User: The target is the uncharacterized protein C6orf136 homolog from Macaca mulatta.

Its sequence: MEEHLSVMYERLRQELPKLFLQSHDYSLYSLDVEFINEILNIRTKGRTWYILSLTLCRFLAWNYFSQLRLEVLQLTRHPENWTLQARWRLVGLPVHLLFLRFYKRDKDELYRTYDAYSTFYLNSSGLICRHRLDKLMPSHSPPTPVKKLLVGALVALGLSEPEPNLNLCSKP

My starting minibinder, 64 residues long: NDDDDEDAELERRIKAAWAKIKEKMEAIVDGDGSLREENMRELQYYAEQFLFLIYIAAIRAELQ

A model of the two together, with the target as the first chain:
């Protein structure tokens, strides 16, 4: 008897590396899927919202970075809470750094890495009903003043309060 | 001072640009939910406006 987790594991193994390169297969998601972005403190419900959010993120990422790739570092199944957890790394060269620092011979120091952690929750039908995105802070996120200013600009947008407004603390 | 005023104006413009994106996304969701080409072109336009302002903010942060 095949478990929904094993089926979704194989699908995500194929789909996650393509997230910023090709259209994602959204048939893997329930119509009422929740997207909880802990990095930007955004919460949406509905598959159309999820598609629009990811499409926007892809557009912004591909235009902000001159070179961009995504590496899936780990994908694990967690039967105890019906989740799949992915650890991934976005590696990119911001366009403004390429322009402002064009004189540097060693461009490797201009690349930025952003590690993140995704938790995909399955429903009884084996579809993803919740995707939680968290920043993986400890060993993979070097502190940068530029990142802090960009986050500050996004907070000024009202996407998040200086203290997170997640609505998660009241849910079982 | 002039730098503080410029930062405040930049934040205001970024907020306004994001509000346009949200407004368009809400309109798409409240409609039939289809991703029609006209709606996606308008969304891209507002996303480009937002990206320009974020790019300015990133440049200012790098030059500090």

Where does it sit?

Reply: Its two helices cover a largely hydrophobic, helical surface that includes target W49, L52, L56, F59 and L60 and extends to H96, L100 and R101. The complexes are computer models, and every binding outcome is a prediction drawn from them, not a measurement. Each round alters the best design so far, the template. Swapped residues belong to the binder, and the partners they touch belong to the target.

User: What does K15A/L51T/A57R do? K15 in helix 1 rests on A156; in helix 2, L51 meets L60 and N63, and A57 grazes L149.

Reply: Predicted binding is far weaker, and no reliable pose emerges. Losing leucine's hydrophobic contact is a plausible cause, though the swaps cannot be separated.

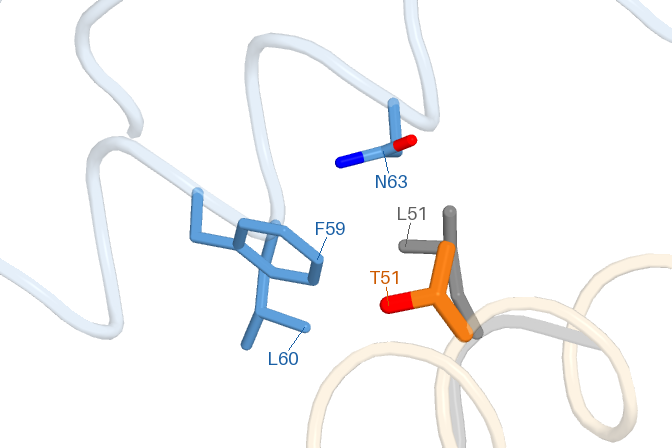
L51T beside target F59, L60 and N63, with the old side chain gray, the new one orange and target residues blue. Each close-up shows one of several predicted models, with close polar atoms joined by dashes; the text follows the consensus of the predictions, so the two can differ.

User: And W18L/A58D/A61E? W18 in helix 1 lies against L56 and L157, while A58 and A61, late in helix 2, touch H96 and V146 respectively.

Reply: Predicted affinity falls. The binder shifts, with L18 on L154 and L157, E61 on P145, and D58 hydrogen bonding to Y64 and H96. Those bonds may not repay the packing lost at target L52 and L56.

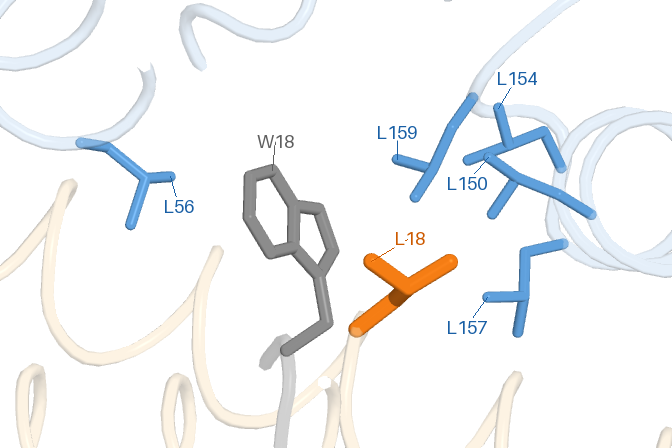
W18L with target L56, L150, L154, L157 and L159.

User: How about E38K/Q44V/A58D, all in helix 2? E38 has no steady partner, Q44 touches F59, and A58 touches H96.

Reply: This probably weakens predicted binding. K38 stays free, V44 keeps F59, and D58 hydrogen bonds to Y64. The pose moves and binder F50 leaves target L60, so accommodating aspartate may cost hydrophobic contact elsewhere.

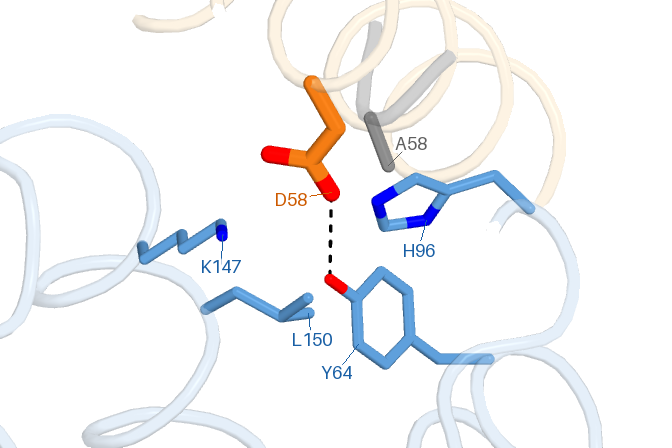
A58D among target Y64, H96, K147 and L150.

User: What about I14L/F50E/L51Q? I14 in helix 1 brushes A153, F50 and L51 share L60, and L51 also reaches N63.

Reply: The set is predicted to destabilize the complex severely, leaving no dependable pose. Placing a charge and an amide against a target leucine is the likeliest problem, since both give up water without gaining a polar partner.

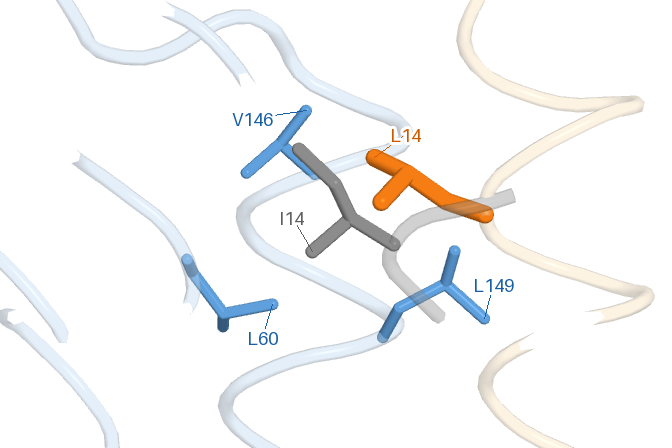
I14L near target L60, V146 and L149, with the old binder overlaid on the new pose.

User: Consider L35P/A61L/E62D. L35 in the loop touches L52, A61 touches V146, and E62 lies along L97 and L100 while forming a salt bridge with R101.

Reply: Predicted affinity falls sharply, and the binder cannot be placed with confidence. Proline might distort the loop, or the shorter acid might fit poorly, but there are no contacts to settle it.

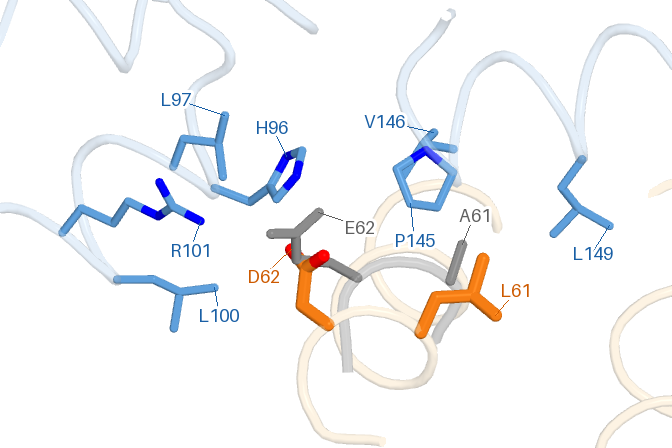
E62D and A61L with target H96, L97, L100, R101, P145, V146 and L149.

User: And K15Q/V29A/E62D? K15 touches A156, V29 in helix 1 touches W49, and E62 has those same partners.

Reply: These swaps are expected to reduce affinity. Q15 only skims P162, and A29 retains W49. D62 keeps the R101 salt bridge but loses L97, suggesting that glutamate's length contributes something beyond charge.

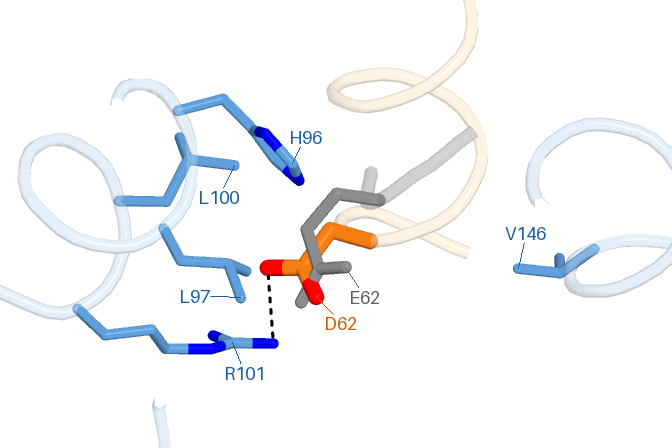
E62D beside target H96, L97, L100, R101 and V146.

User: What happens with A58Q/I59W? A58 sits on H96, and its neighbor I59 on L100.

Reply: Predicted binding is weaker. Both new residues hydrogen bond to H96, and W59 meets F99, but the binder shifts and its A47 and E48 leave target F59. The local gains may come at the expense of the helix's middle.

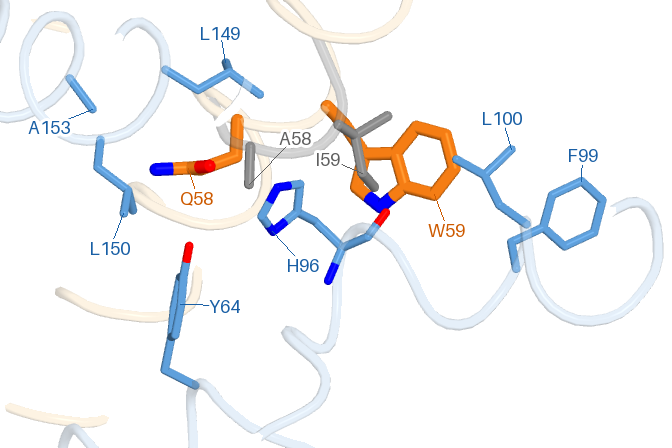
A58Q/I59W with target Y64, H96, F99, L100, L149, L150 and A153.

User: How does D30E/E48S/Y55I fare? D30 in helix 1 has no steady contact; in helix 2, E48 lies on F59 and Y55 grazes V95.

Reply: It is predicted to stabilize the complex and becomes the template. E30 stays free, S48 only brushes F59, and I55 nestles against Y64 and V95. The branched hydrocarbon plausibly suits that patch better than tyrosine, although the other swaps may contribute.

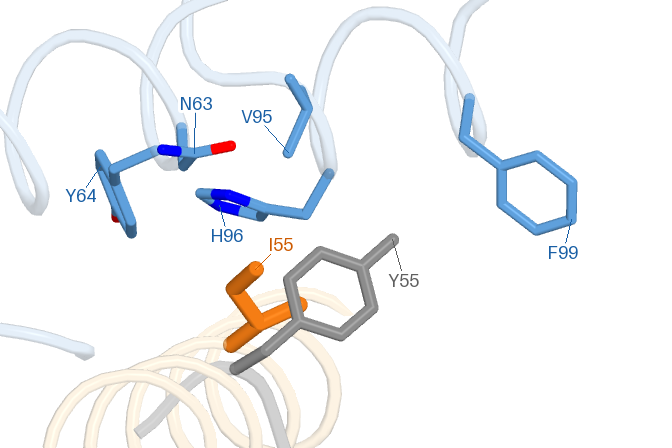
Y55I with target N63, Y64, V95, H96 and F99.

User: From that template, what about K15E/E30N/A57E? K15 touches A156, E30 has no partner, and A57 now rests on L149.

Reply: Predicted affinity falls. In a shifted pose, E15 skims V155 and L159, N30 stays free, and E57 meets K148. Binder E26 loses target W49. The added acids may favor a poorer placement.

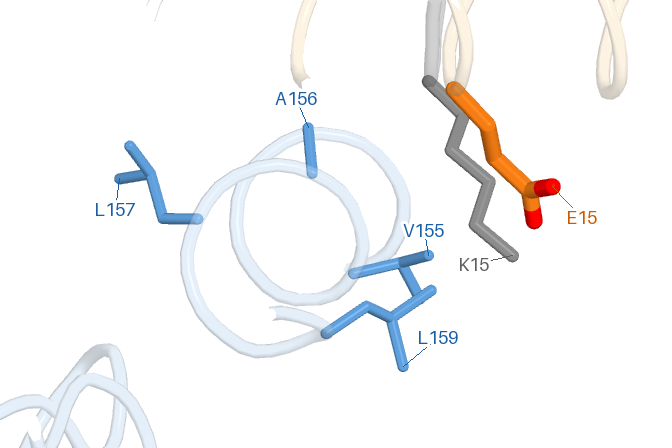
K15E near target V155, A156, L157 and L159.

User: And A58D/E62S? A58 touches H96 and V146, while E62 spans L97, L100 and R101.

Reply: The pair is predicted to destabilize the complex. D58 again hydrogen bonds to Y64 as the pose moves, and S62 merely brushes K148. Lost glutamate contacts and the cost of partly burying aspartate could both matter.

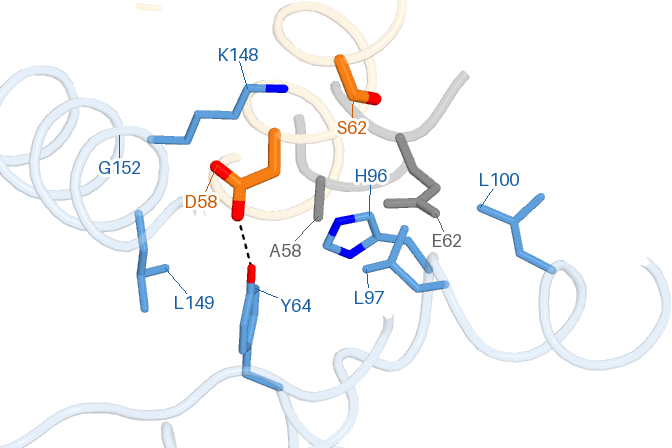
A58D/E62S with target Y64, H96, L97, L100, K148, L149 and G152.

User: What of K15A/E30D/A57Q? K15 and A57 lie on A156 and L149 respectively, and E30 is free.

Reply: Predicted binding is about the same, so the template stays. The binder repositions with A15 on S170, while D30 and Q57 have no lasting partners. Neither original contact appears essential, though new ones may compensate.

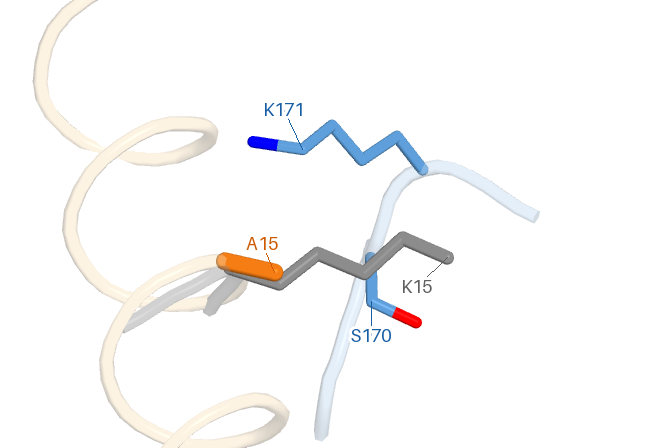
K15A near target S170 and K171, with the old binder overlaid on the new pose.

User: What does K22L/I54L/A57R give? K22 in helix 1 grazes W49 and G158, I54 in helix 2 meets Y64 and L150, and A57 touches L149.

Reply: Predicted affinity rises, making this the template. The pose shifts, yet L22 only brushes W49, L54 only brushes Y64, and R57 has no steady partner. The contacts do not explain the gain.

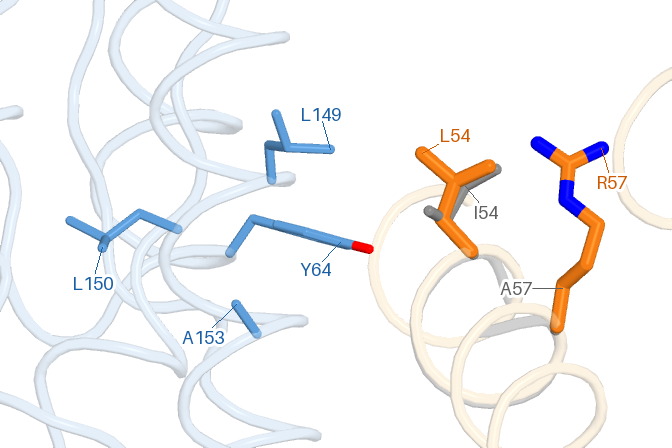
I54L and A57R with target Y64, L149, L150 and A153.

User: And I21F/L51N? I21 in helix 1 touches L56, and L51 now sits among F59, L60, N63 and Y64.

Reply: This is expected to reduce affinity greatly, with no trustworthy pose. Asparagine follows threonine and glutamine in suggesting that position 51 dislikes polar groups, though phenylalanine could also crowd target L56.

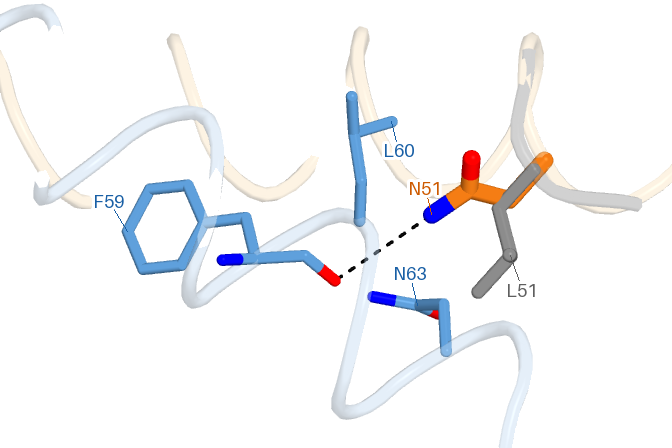
L51N beside target F59, L60 and N63, with the old binder overlaid on the new pose.

User: How about E26W/L54Y/I59W? E26 in helix 1 lies on W49, L54 grazes Y64, and I59 touches L100.

Reply: Predicted binding is weaker. W26 keeps W49, Y54 meets Y64 and L157, and W59 meets H96 and F99. But binder F50 leaves target L60 and binder I55 leaves Y64, so the rings together may displace useful packing.

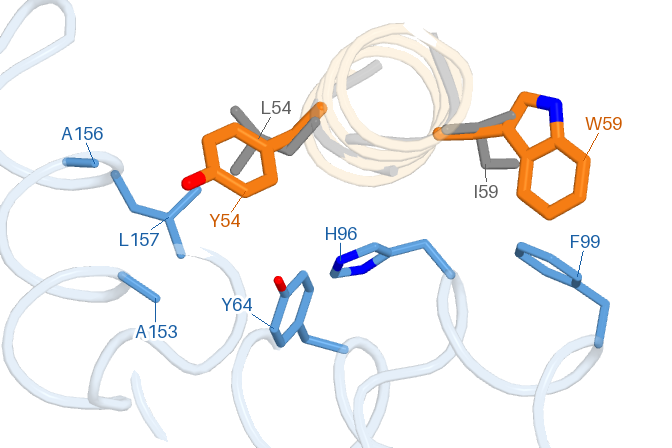
L54Y and I59W with target Y64, H96, F99, A153, A156 and L157, the old binder overlaid on the new pose.

User: What about W18F/A58L? In this template W18 touches L56, and A58 touches H96.

Reply: Predicted affinity is essentially unchanged, and the swaps are not kept. F18 finds L150, A153 and L154, while L58 reaches Y64, H96 and P145. Binder L51, I55 and I59 lose contacts in the shift, so gains and losses may cancel.

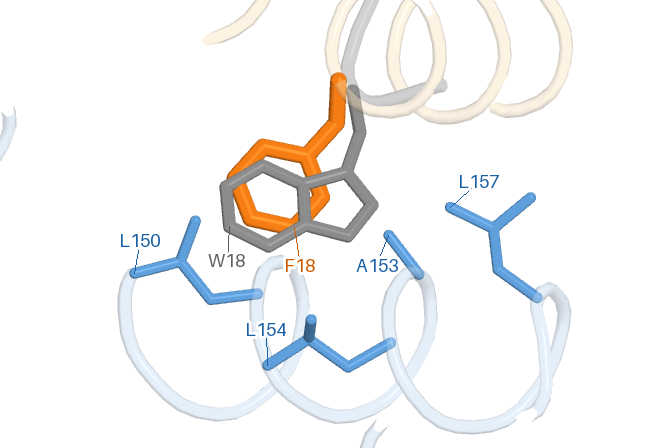
W18F among target L150, A153, L154 and L157, with the old binder overlaid on the new pose.

User: And I55Y/I59T? I55 rests against Y64 and V95, and I59 against L100.

Reply: Predicted affinity falls steeply. Y55 touches V95 and H96 but not Y64, and T59 scarcely reaches H96. This fits a preference for isoleucine at 55, although reduced hydrophobic surface at 59 may share the blame.

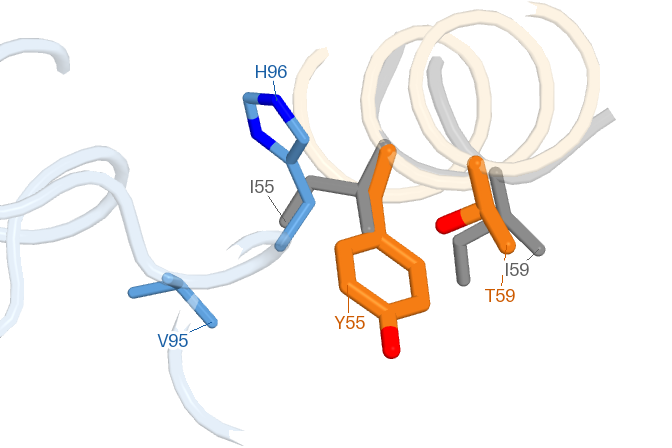
I55Y/I59T beside target V95 and H96.

User: What follows from I21E/E26F/A58Y? The current residues touch L56, W49 and H96, respectively.

Reply: The round is predicted to destabilize the complex greatly, and the pose is uncertain. A charge facing target L56 is a reasonable suspect, but either new ring could also interfere.

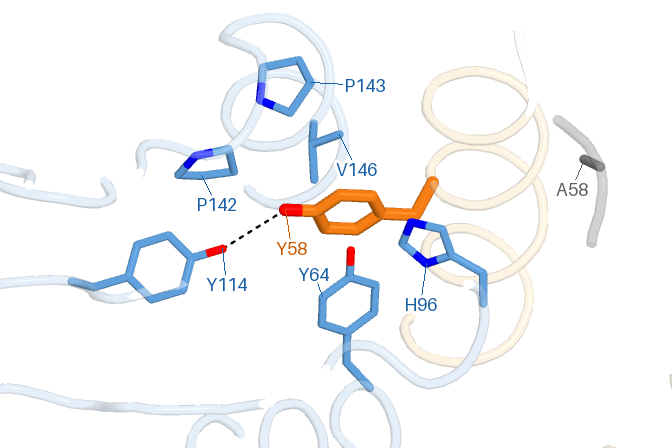
A58Y with target Y64, H96, Y114, P142, P143 and V146, the old binder overlaid on the new pose.

User: How does L51V/I59Y do? L51 contacts F59, L60, N63 and Y64, and I59 contacts L100.

Reply: It is expected to enhance affinity slightly and becomes the template. V51 sits on N63 and Y64, and Y59 on F99. As the pose shifts, binder M25 gains target L56 and binder Q44 gains F59, while binder E62 loses its salt bridge. Valine resembles threonine in shape but has no hydroxyl, so staying nonpolar may be what matters at 51.

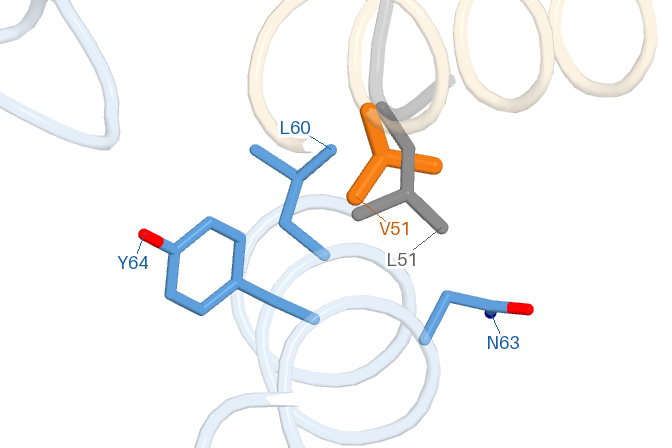
L51V with target L60, N63 and Y64.

User: And E26K/L54F/I55V? E26 touches W49, L54 grazes Y64 and A156, and I55 meets Y64, V95 and H96.

Reply: Predicted binding is weaker. K26 hardly reaches W49, F54 presses on Y64, A153 and A156, and V55 keeps isoleucine's partners. Binder F50 loses target L60, as in the L54Y round, hinting that a ring at 54 disturbs packing one helical turn away.

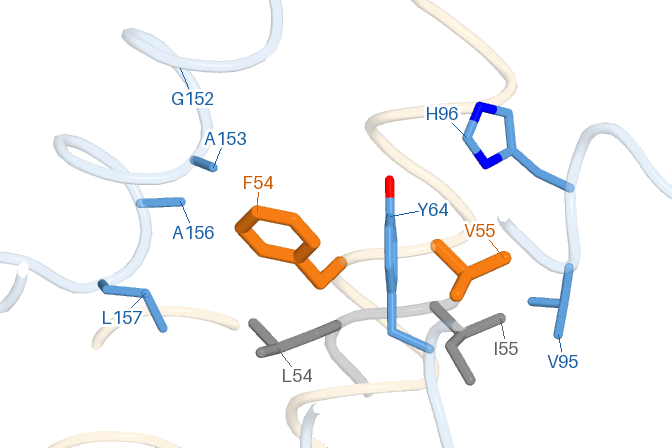
I55V and L54F with target Y64, V95, H96, G152, A153, A156 and L157.

User: Which design is best overall?

Reply: The one carrying K22L/D30E/E48S/L51V/I54L/Y55I/A57R/I59Y. Its predicted binding is far stronger than the starting design's, and its interface is modeled with confidence.

Its sequence: NDDDDEDAELERRIKAAWAKILEKMEAIVEGDGSLREENMRELQYYASQFVFLLIIRAYRAELQ

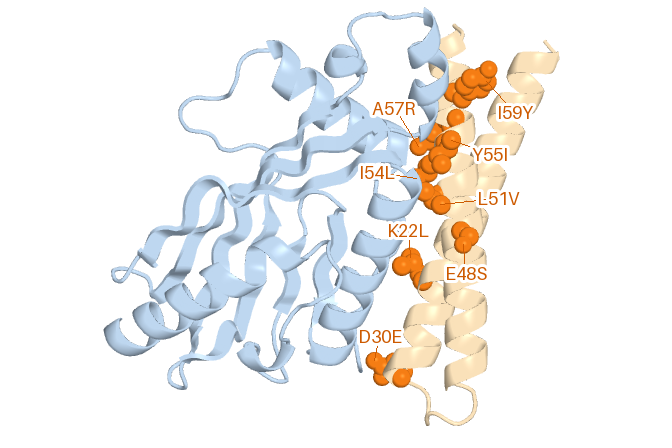
The whole final complex, with the target pale blue, the binder pale orange and side chains that differ from the start as orange spheres.

User: What does this target want from a binder?

Reply: The predictions favor a continuous, mostly hydrophobic face across both helices. On helix 1, W18, I21, M25, I28 and V29 supply nonpolar side chains to cover target I42, W49, L52 and L56, with E26 also on W49 and L22 on L166. On helix 2, Q44, A47 and S48 line target F59, and the ring of F50 covers L60.

Farther along the binder, they favor aliphatic valine or leucine at 51, leucine at 54, and isoleucine at 55 against target Y64 and V95. Alanine suffices at 58, with leucine apparently tolerated. Tyrosine at 59 meets target F99, and glutamate at 62 seems useful for its reach, since the best design does without the salt bridge.

They disfavor polar residues at 50 and 51, phenylalanine or glutamate at 21, rings at 54 and 55, aspartate, glutamine or tyrosine at 58, tryptophan or threonine at 59, and shorter residues at 62. Because every round combines swaps, these preferences are inferences. Across them, a new hydrogen bond or larger side chain seldom improves predicted binding when it costs packing on the target's L52 to L60 stretch.